Student: What surface does this minibinder cover on its target, an AP2/ERF domain-containing protein from Euplotes harpa?

Target: MSKYDFSGKATALLDVLLSFGNKTVVEGKAKSASRARSASQSRSQFIGVSKNGDKWQALITVNKRKTYIGSYSCEQHAAVAFDFYSIVLHYFTATTNFSYAKQDVIDMIANFKNNGDELRPEELHF

Starting binder: HFEREVEEFAAEIREIPEDSHLYEMAQLLLDALREQKGKSPEKQRRLAEFIRVVLEHARKAQQ

A model of the two together, with the target as the first chain:
């Protein structure tokens, strides 16, 4: 039930993060794991990202079901969006495409809340 | 001492309301710490630090 309460999860994470020192809170996964080209489709090198027409979709697994995050014109923005929701779901143990310091996560949460509980990765400046 | 620390964390986490996001966060971190048994001491240390911060925050929320 509350697993779909990304706003509440983000708030709880923010409150905890404000108690931490300035440390890296999430280590990104190396891009060394290649997604082999499928004969039938174009695949992104980023976790949770796939091309759909002229845009890049981000999806994340929630309770063993893929859940749509959004579509983005930039592949890296889709990857950051995936990373944000992974962090909100799994906190420090999240699997992410990039590494994030505490302030990066704080900035993402602020962006999410300022945009009506929707991350707009094009507004973020890491 | 690893297993004793895990048991102490588990006992403290049980005092947090089960419908709280802090409970969920602490449980996920504790499960991750259990998975690090006999592995990276640095990851164990970081996970334990995160759990302690979550527990401290949860205690403040309950007074």
């Amino acid at each position: 039930m509350s697993k779909y309460d990304f706003s509440g999860k983000a708030t709880a994470l923010l409150d905890v993060l404000l108690s931490f020192g300035n440390k890296t809170v999430v280590e990104g996964k190396a891009k060394s794991a290649s997604r082999a080209r499928s004969a039938s489709q174009s695949r992104s090198q980023f976790i949770g990202v796939s091309k759909n027409g002229d845009k890049w979709q981000a999806l994340i697994t929630v309770n063993k079901r893929k859940t749509y995050i959004g579509s983005y014109s930039c592949e890296q923005h889709a990857a950051v969006a995936f990373d944000f929701y992974s962090i909100v779901l799994h906190y420090f143990t999240a699997t992410t495409n990039f590494s994030y310091a505490k302030q990066d996560v704080i900035d993402m949460i602020a962006n999410f809340k300022n945009n009506g509980d929707e991350l707009r990765p094009e507004e973020l400046h890491f | 001492h690893f297993e004793r620390e895990v048991e102490e964390f588990a006992a403290e986490i049980r005092e947090i309301p089960e419908d709280s996001h802090l409970y969920e966060m602490a449980q996920l971190l504790l499960d991750a710490l259990r998975e690090q048994k006999g592995k990276s001491p640095e990851k164990q240390r970081r996970l334990a630090e995160f759990i302690r911060v979550v527990l401290e925050h949860a205690r403040k929320a309950q007074q």

Tutor: It covers a largely hydrophobic patch formed by the target's A12, V16, F20, Y91 and F92, bordered by charged D5, K9 and D15. The binder lays its second and third helices across it. All structures and changes in binding here are computed, not measured.

Student: Binder E24, in helix 2, forms a salt bridge with target K9 and a hydrogen bond with Y91. In helix 3, F50 touches target F20 and F92, and V53 touches F20. What does E24K+F50K+V53Y do?

Tutor: It brings a large predicted loss, with no reliable placement of the binder. Reversing a charge and putting lysine against aromatic rings could both hurt, but this mutant cannot separate them.

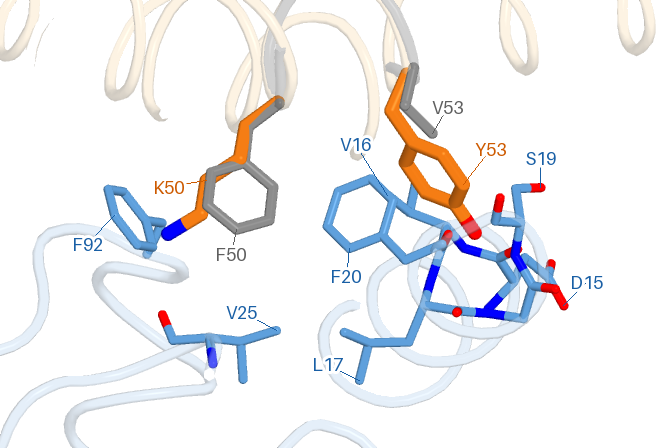
F50K and V53Y overlaid on the earlier pose near target F20 and F92, with old side chains gray, new ones orange and target residues blue. Only one of the repeated predictions is pictured each time, with dashes for its possible hydrogen bonds; only those that persist from model to model count as bonds in the text.

Student: H57, in helix 3, rests against target D15. How does H57T fare?

Tutor: The modelled interface improves, making this the running best. Threonine touches target V16 as well as D15, perhaps because its small, branched side chain suits a boundary between polar and hydrophobic surface.

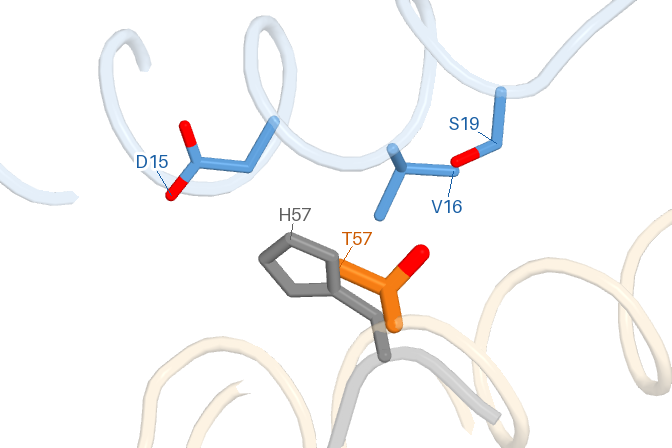
H57T beside target D15, V16 and S19.

Student: And L28W, where the helix 2 leucine lies against target H90 and Y91?

Tutor: The prediction is essentially unchanged, so leucine stays. Tryptophan keeps those partners and hydrogen-bonds to target T93, but binder E24 loses its hold on Y91. Gains and losses may cancel.

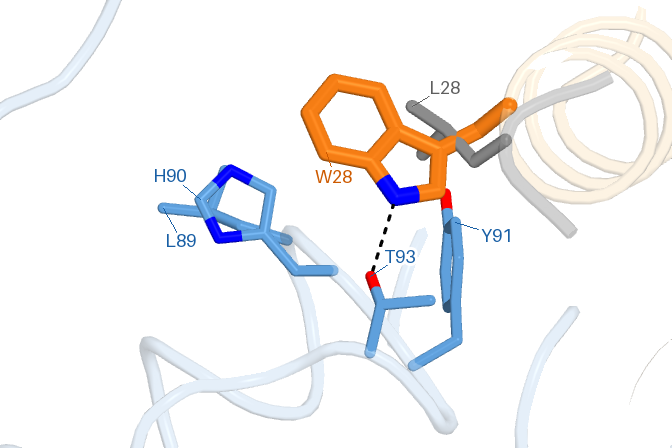
L28W with target H90, Y91 and T93.

Student: R46, in helix 3, hydrogen-bonds to the backbone of target T24 and touches E27. What about R46Q?

Tutor: It is predicted to destabilize the complex. Glutamine only grazes target N22, and binder E49 loses a salt bridge to target K23. Reaching this loop probably takes arginine's length.

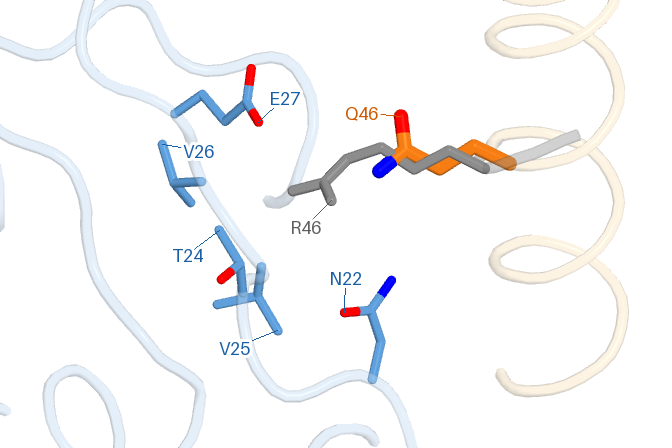
R46Q near target N22, T24 and E27.

Student: Consider H21L+F50W+K60Q. H21, in helix 2, hydrogen-bonds to target D5 and touches G8, K9 and A12. Binder F50 meets target F20, V25 and F92, while K60 brushes target S19.

Tutor: The calculation strongly disfavors it. Leucine keeps the packing but loses the hydrogen bond, tryptophan reaches target V16 and L17, and glutamine has no lasting partner. The missing bond or the added bulk could be responsible.

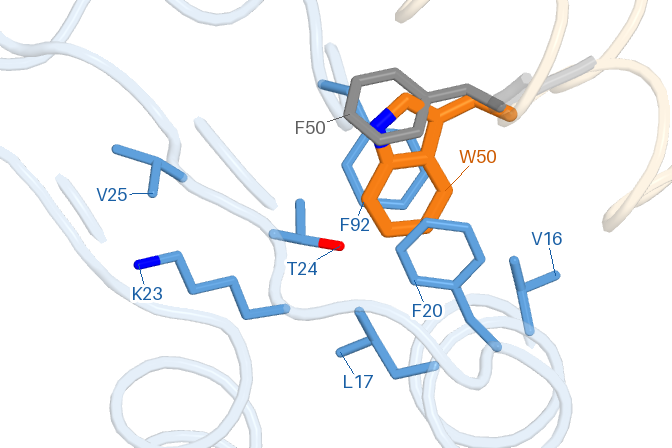
F50W among target V16, L17, F20 and F92.

Student: Binder V53 sits against target S19 and F20. What happens with V53K?

Tutor: A predicted gain, and it joins H57T in the running best. Lysine keeps both contacts and hydrogen-bonds to the S19 backbone. Its carbon chain likely stands in for valine while its tip adds a polar anchor.

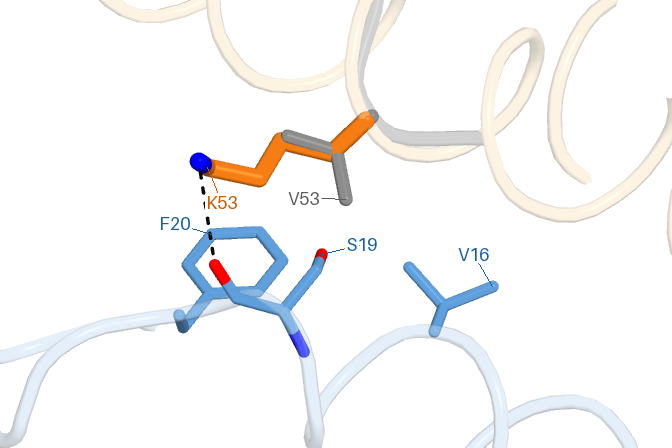
V53K beside target S19 and F20.

Student: How about E24M, replacing the glutamate that engages target K9 and Y91?

Tutor: The modelled interface deteriorates sharply, leaving the binder's position uncertain. Methionine offers similar length without the carboxylate, which suggests that the charged group matters.

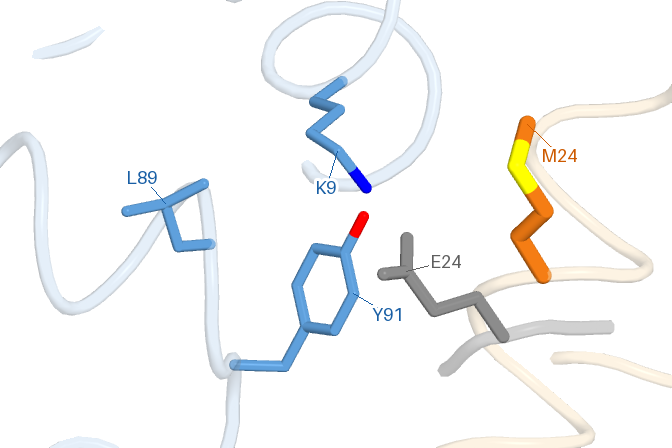
E24M near target K9 and Y91.

Student: K60, in helix 3, now has no steady partner. Does K60R matter?

Tutor: The calculation is indifferent, so lysine stays. Arginine only skims target D15 and S19, apparently too lightly to help.

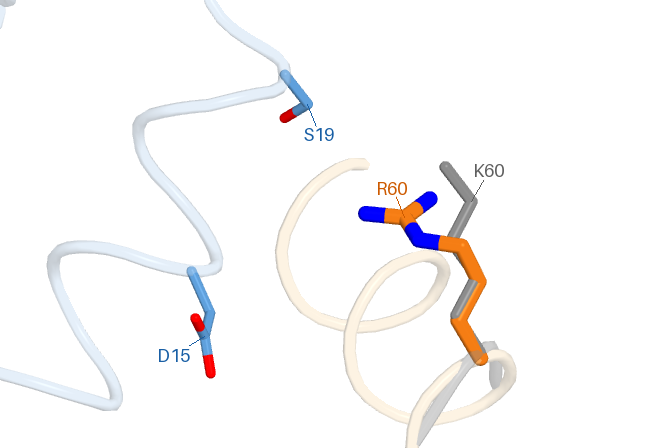
K60R with target D15 and S19.

Student: What of E24K+A32L+E56G? Besides E24's bonds to target K9 and Y91, binder A32 grazes target T93, and binder E56 grazes target S19.

Tutor: This mutant is predicted to destabilize the complex greatly, and no dependable arrangement emerges. Lysine facing target K9 is a plausible cause, though the other mutations may contribute.

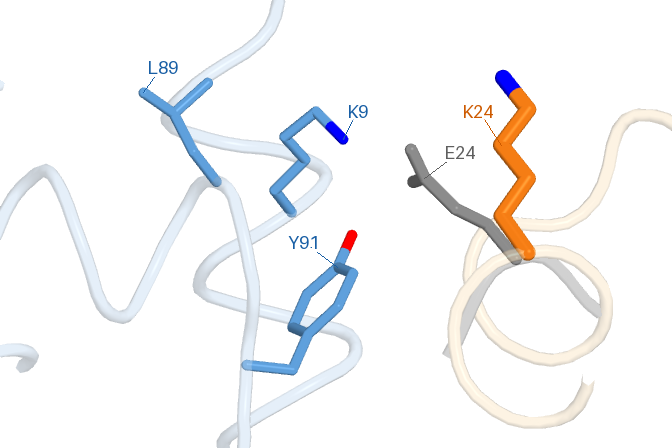
E24K overlaid on the earlier pose near target K9 and Y91.

Student: In H1S+F50I+A61Q, binder H1 and A61 have no steady contacts to begin with, while F50 touches target F20, V25 and F92. What follows?

Tutor: The calculation favors it, and all three mutations enter the running best. Isoleucine retains target F20 and F92, Q61 in helix 3 hydrogen-bonds to target D15, and the terminal serine remains free. The new bond or a more compact hydrophobic fit may help, but neither is isolated.

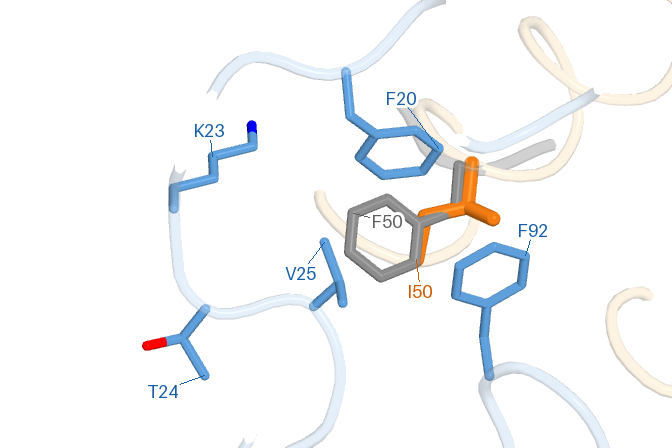
F50I among target F20, V25 and F92.

Student: And M25I+I50M+T57K? M25, in helix 2, contacts target A12, V16, Y91 and F92. I50 meets target F20 and F92, and T57 meets target D15 and V16.

Tutor: The predicted loss is large, and the binder shifts. On the target, isoleucine keeps only F92, methionine meets V16, Y91 and F92, and lysine bonds to the T93 backbone. Binder H21, E24 and R46 lose hydrogen bonds, suggesting that the altered packing pulls these anchors out of register.

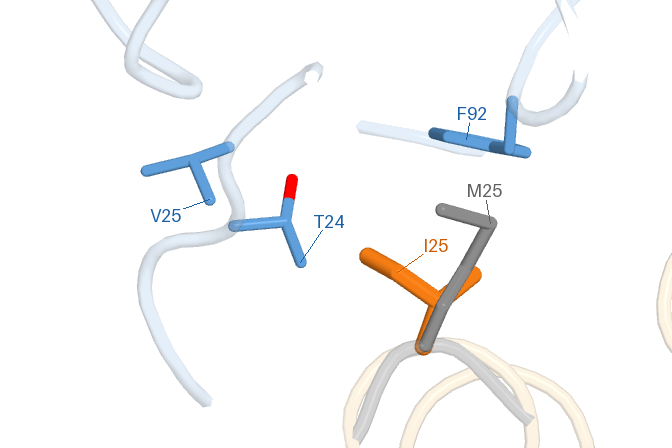
M25I near target T24, V25 and F92, with the old binder overlaid on the new pose.

Student: Binder K60 still lacks a partner. What does K60R do in this background?

Tutor: Predicted binding stays about level. Arginine finds no lasting contact either and is not kept.

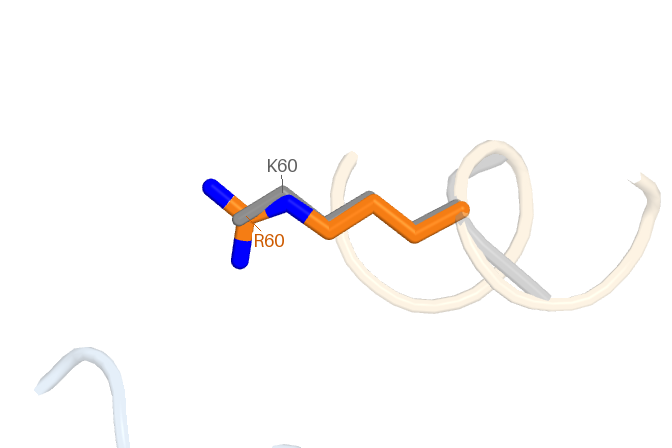
K60R, with no target residue close enough to draw.

Student: What about E24K alone, at the position facing target K9 and Y91?

Tutor: It is heavily disfavored by the calculation. The lysine makes no stable contact, binder L28 loses target H90, and K53 loses its packing against target S19. This mutation is damaging by itself, probably because repulsion replaces a salt bridge.

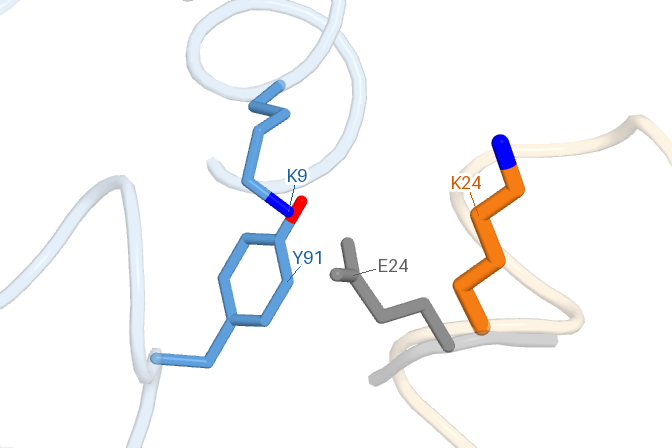
E24K beside target K9 and Y91.

Student: E7, in helix 1, makes no steady contact with the target. How does E7A do?

Tutor: There is no appreciable predicted change, and glutamate stays. Alanine is likewise outside the interface.

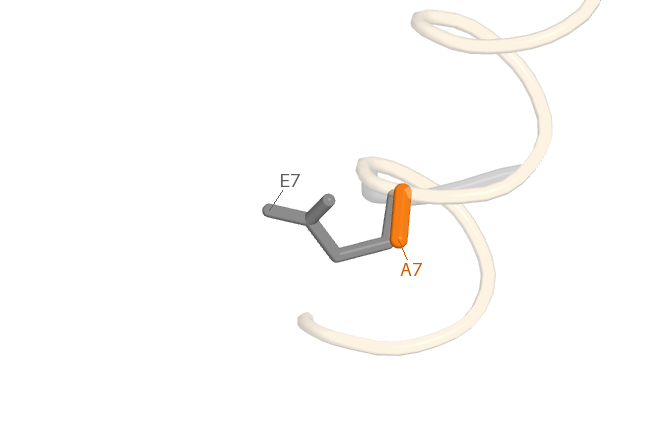
E7A, with no target residue near enough to show.

Student: What does M25L do, given methionine's contacts with target A12, V16, Y91 and F92?

Tutor: The modelled interface deteriorates severely, with no trustworthy binding position. Leucine is also hydrophobic, so shape is the likely issue: methionine's longer, unbranched chain may fit between these residues where a branched one cannot.

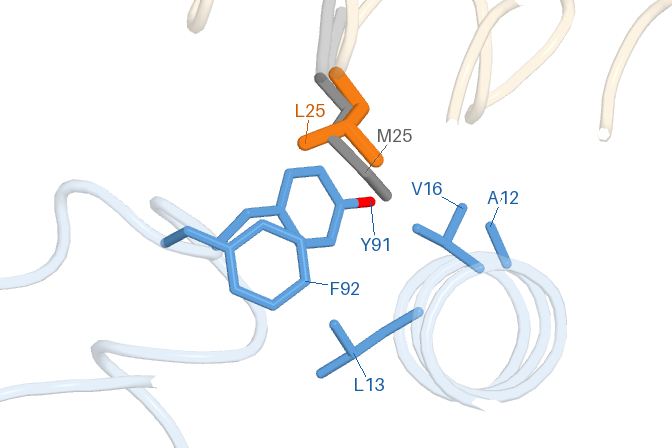
M25L among target A12, V16, Y91 and F92.

Student: E24Y+M25L+T57S changes that same methionine, the glutamate facing target K9 and Y91, and the threonine on target D15 and V16. What is the result?

Tutor: A large predicted loss, without a credible pose. M25L alone does similar harm, so this says little about the other two mutations.

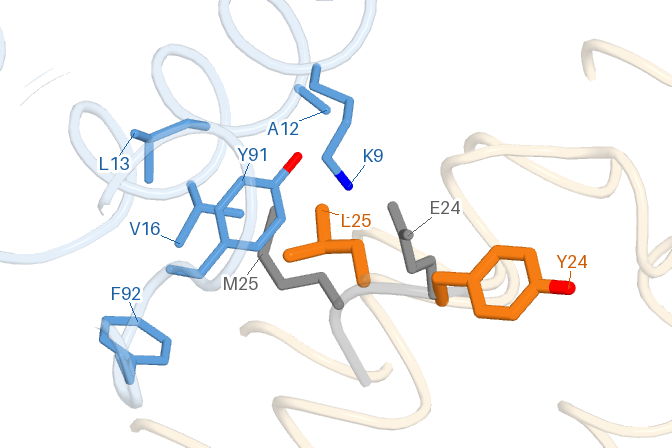
M25L and E24Y near target K9, V16, Y91 and F92.

Student: V54, in helix 3, touches target V16. What about V54I?

Tutor: It is about neutral in the calculation, so valine remains. Isoleucine still touches V16, and its extra carbon seems to be accommodated without benefit.

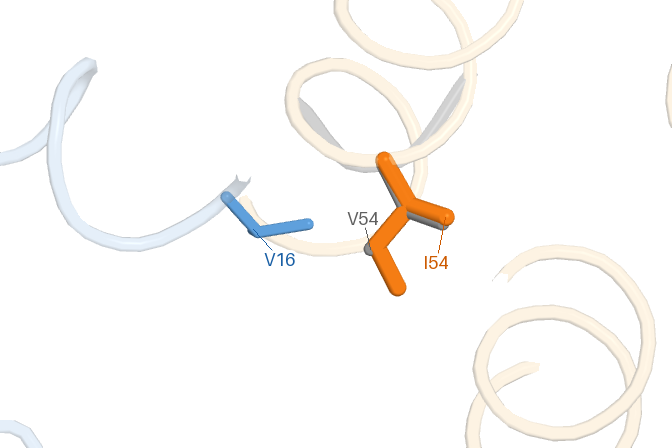
V54I beside target V16.

Student: And E24F, putting a ring where glutamate meets target K9 and Y91?

Tutor: It is predicted to destabilize the complex severely, and the binder cannot be placed with confidence. Phenylalanine can form neither of glutamate's polar bonds, which probably explains the loss.

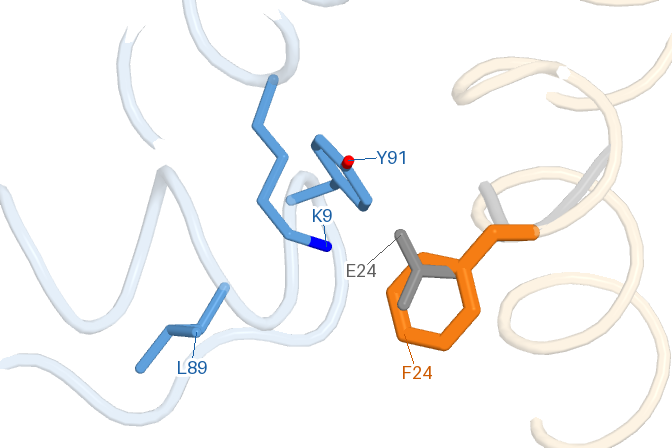
E24F overlaid on the earlier pose near target K9 and Y91.

Student: E49, in helix 3, currently has no steady target partner. How does E49D fare?

Tutor: Predicted binding hardly moves. The shorter aspartate has no partner either, and glutamate stays.

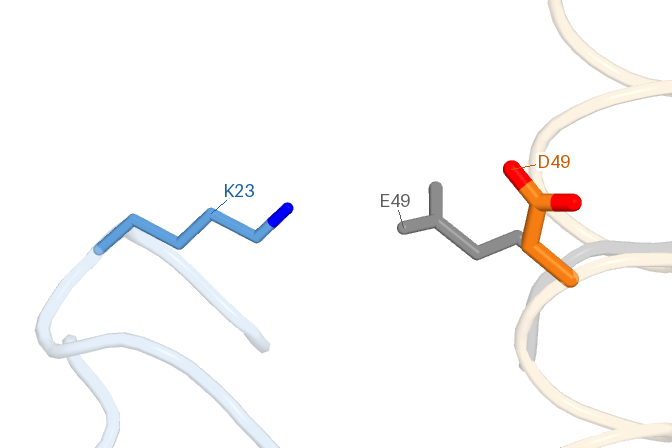
E49D near target K23.

Student: Which design is best overall?

Tutor: The one carrying H1S+F50I+V53K+H57T+A61Q, a large predicted gain over the start, with a confidently modelled interface.

Its sequence: SFEREVEEFAAEIREIPEDSHLYEMAQLLLDALREQKGKSPEKQRRLAEIIRKVLETARKQQQ

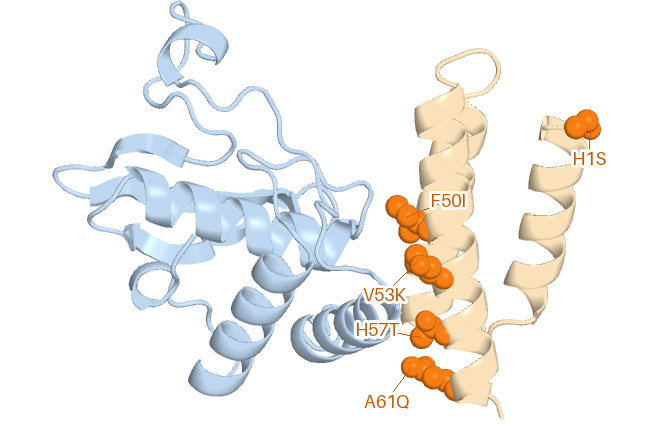
The final complex, with the target pale blue, the binder pale orange and side chains that differ from the start as orange spheres.

Student: So what does this target want from a binder?

Tutor: The predictions favor a closely fitted hydrophobic center ringed by polar anchors. On helix 2, that means glutamate at 24 for target K9 and Y91, and methionine at 25 among target A12, V16, Y91 and F92. Alongside them, binder H21 bonds to target D5, and leucines at 28 and 29 cover target H90 to F92.

On helix 3, they favor arginine at 46 and lysine at 53, both long enough to reach the target's backbone, and compact threonine at 57. Valine or isoleucine serves at 54. Isoleucine at 50, against target F20 and F92, and glutamine at 61, bonding to target D15, are supported only as a set with H1S.

They argue against a positive or hydrophobic residue at 24, a branched one at 25, and shortening 46 to glutamine. Mutations that form no steady target contact offer little predicted benefit on their own.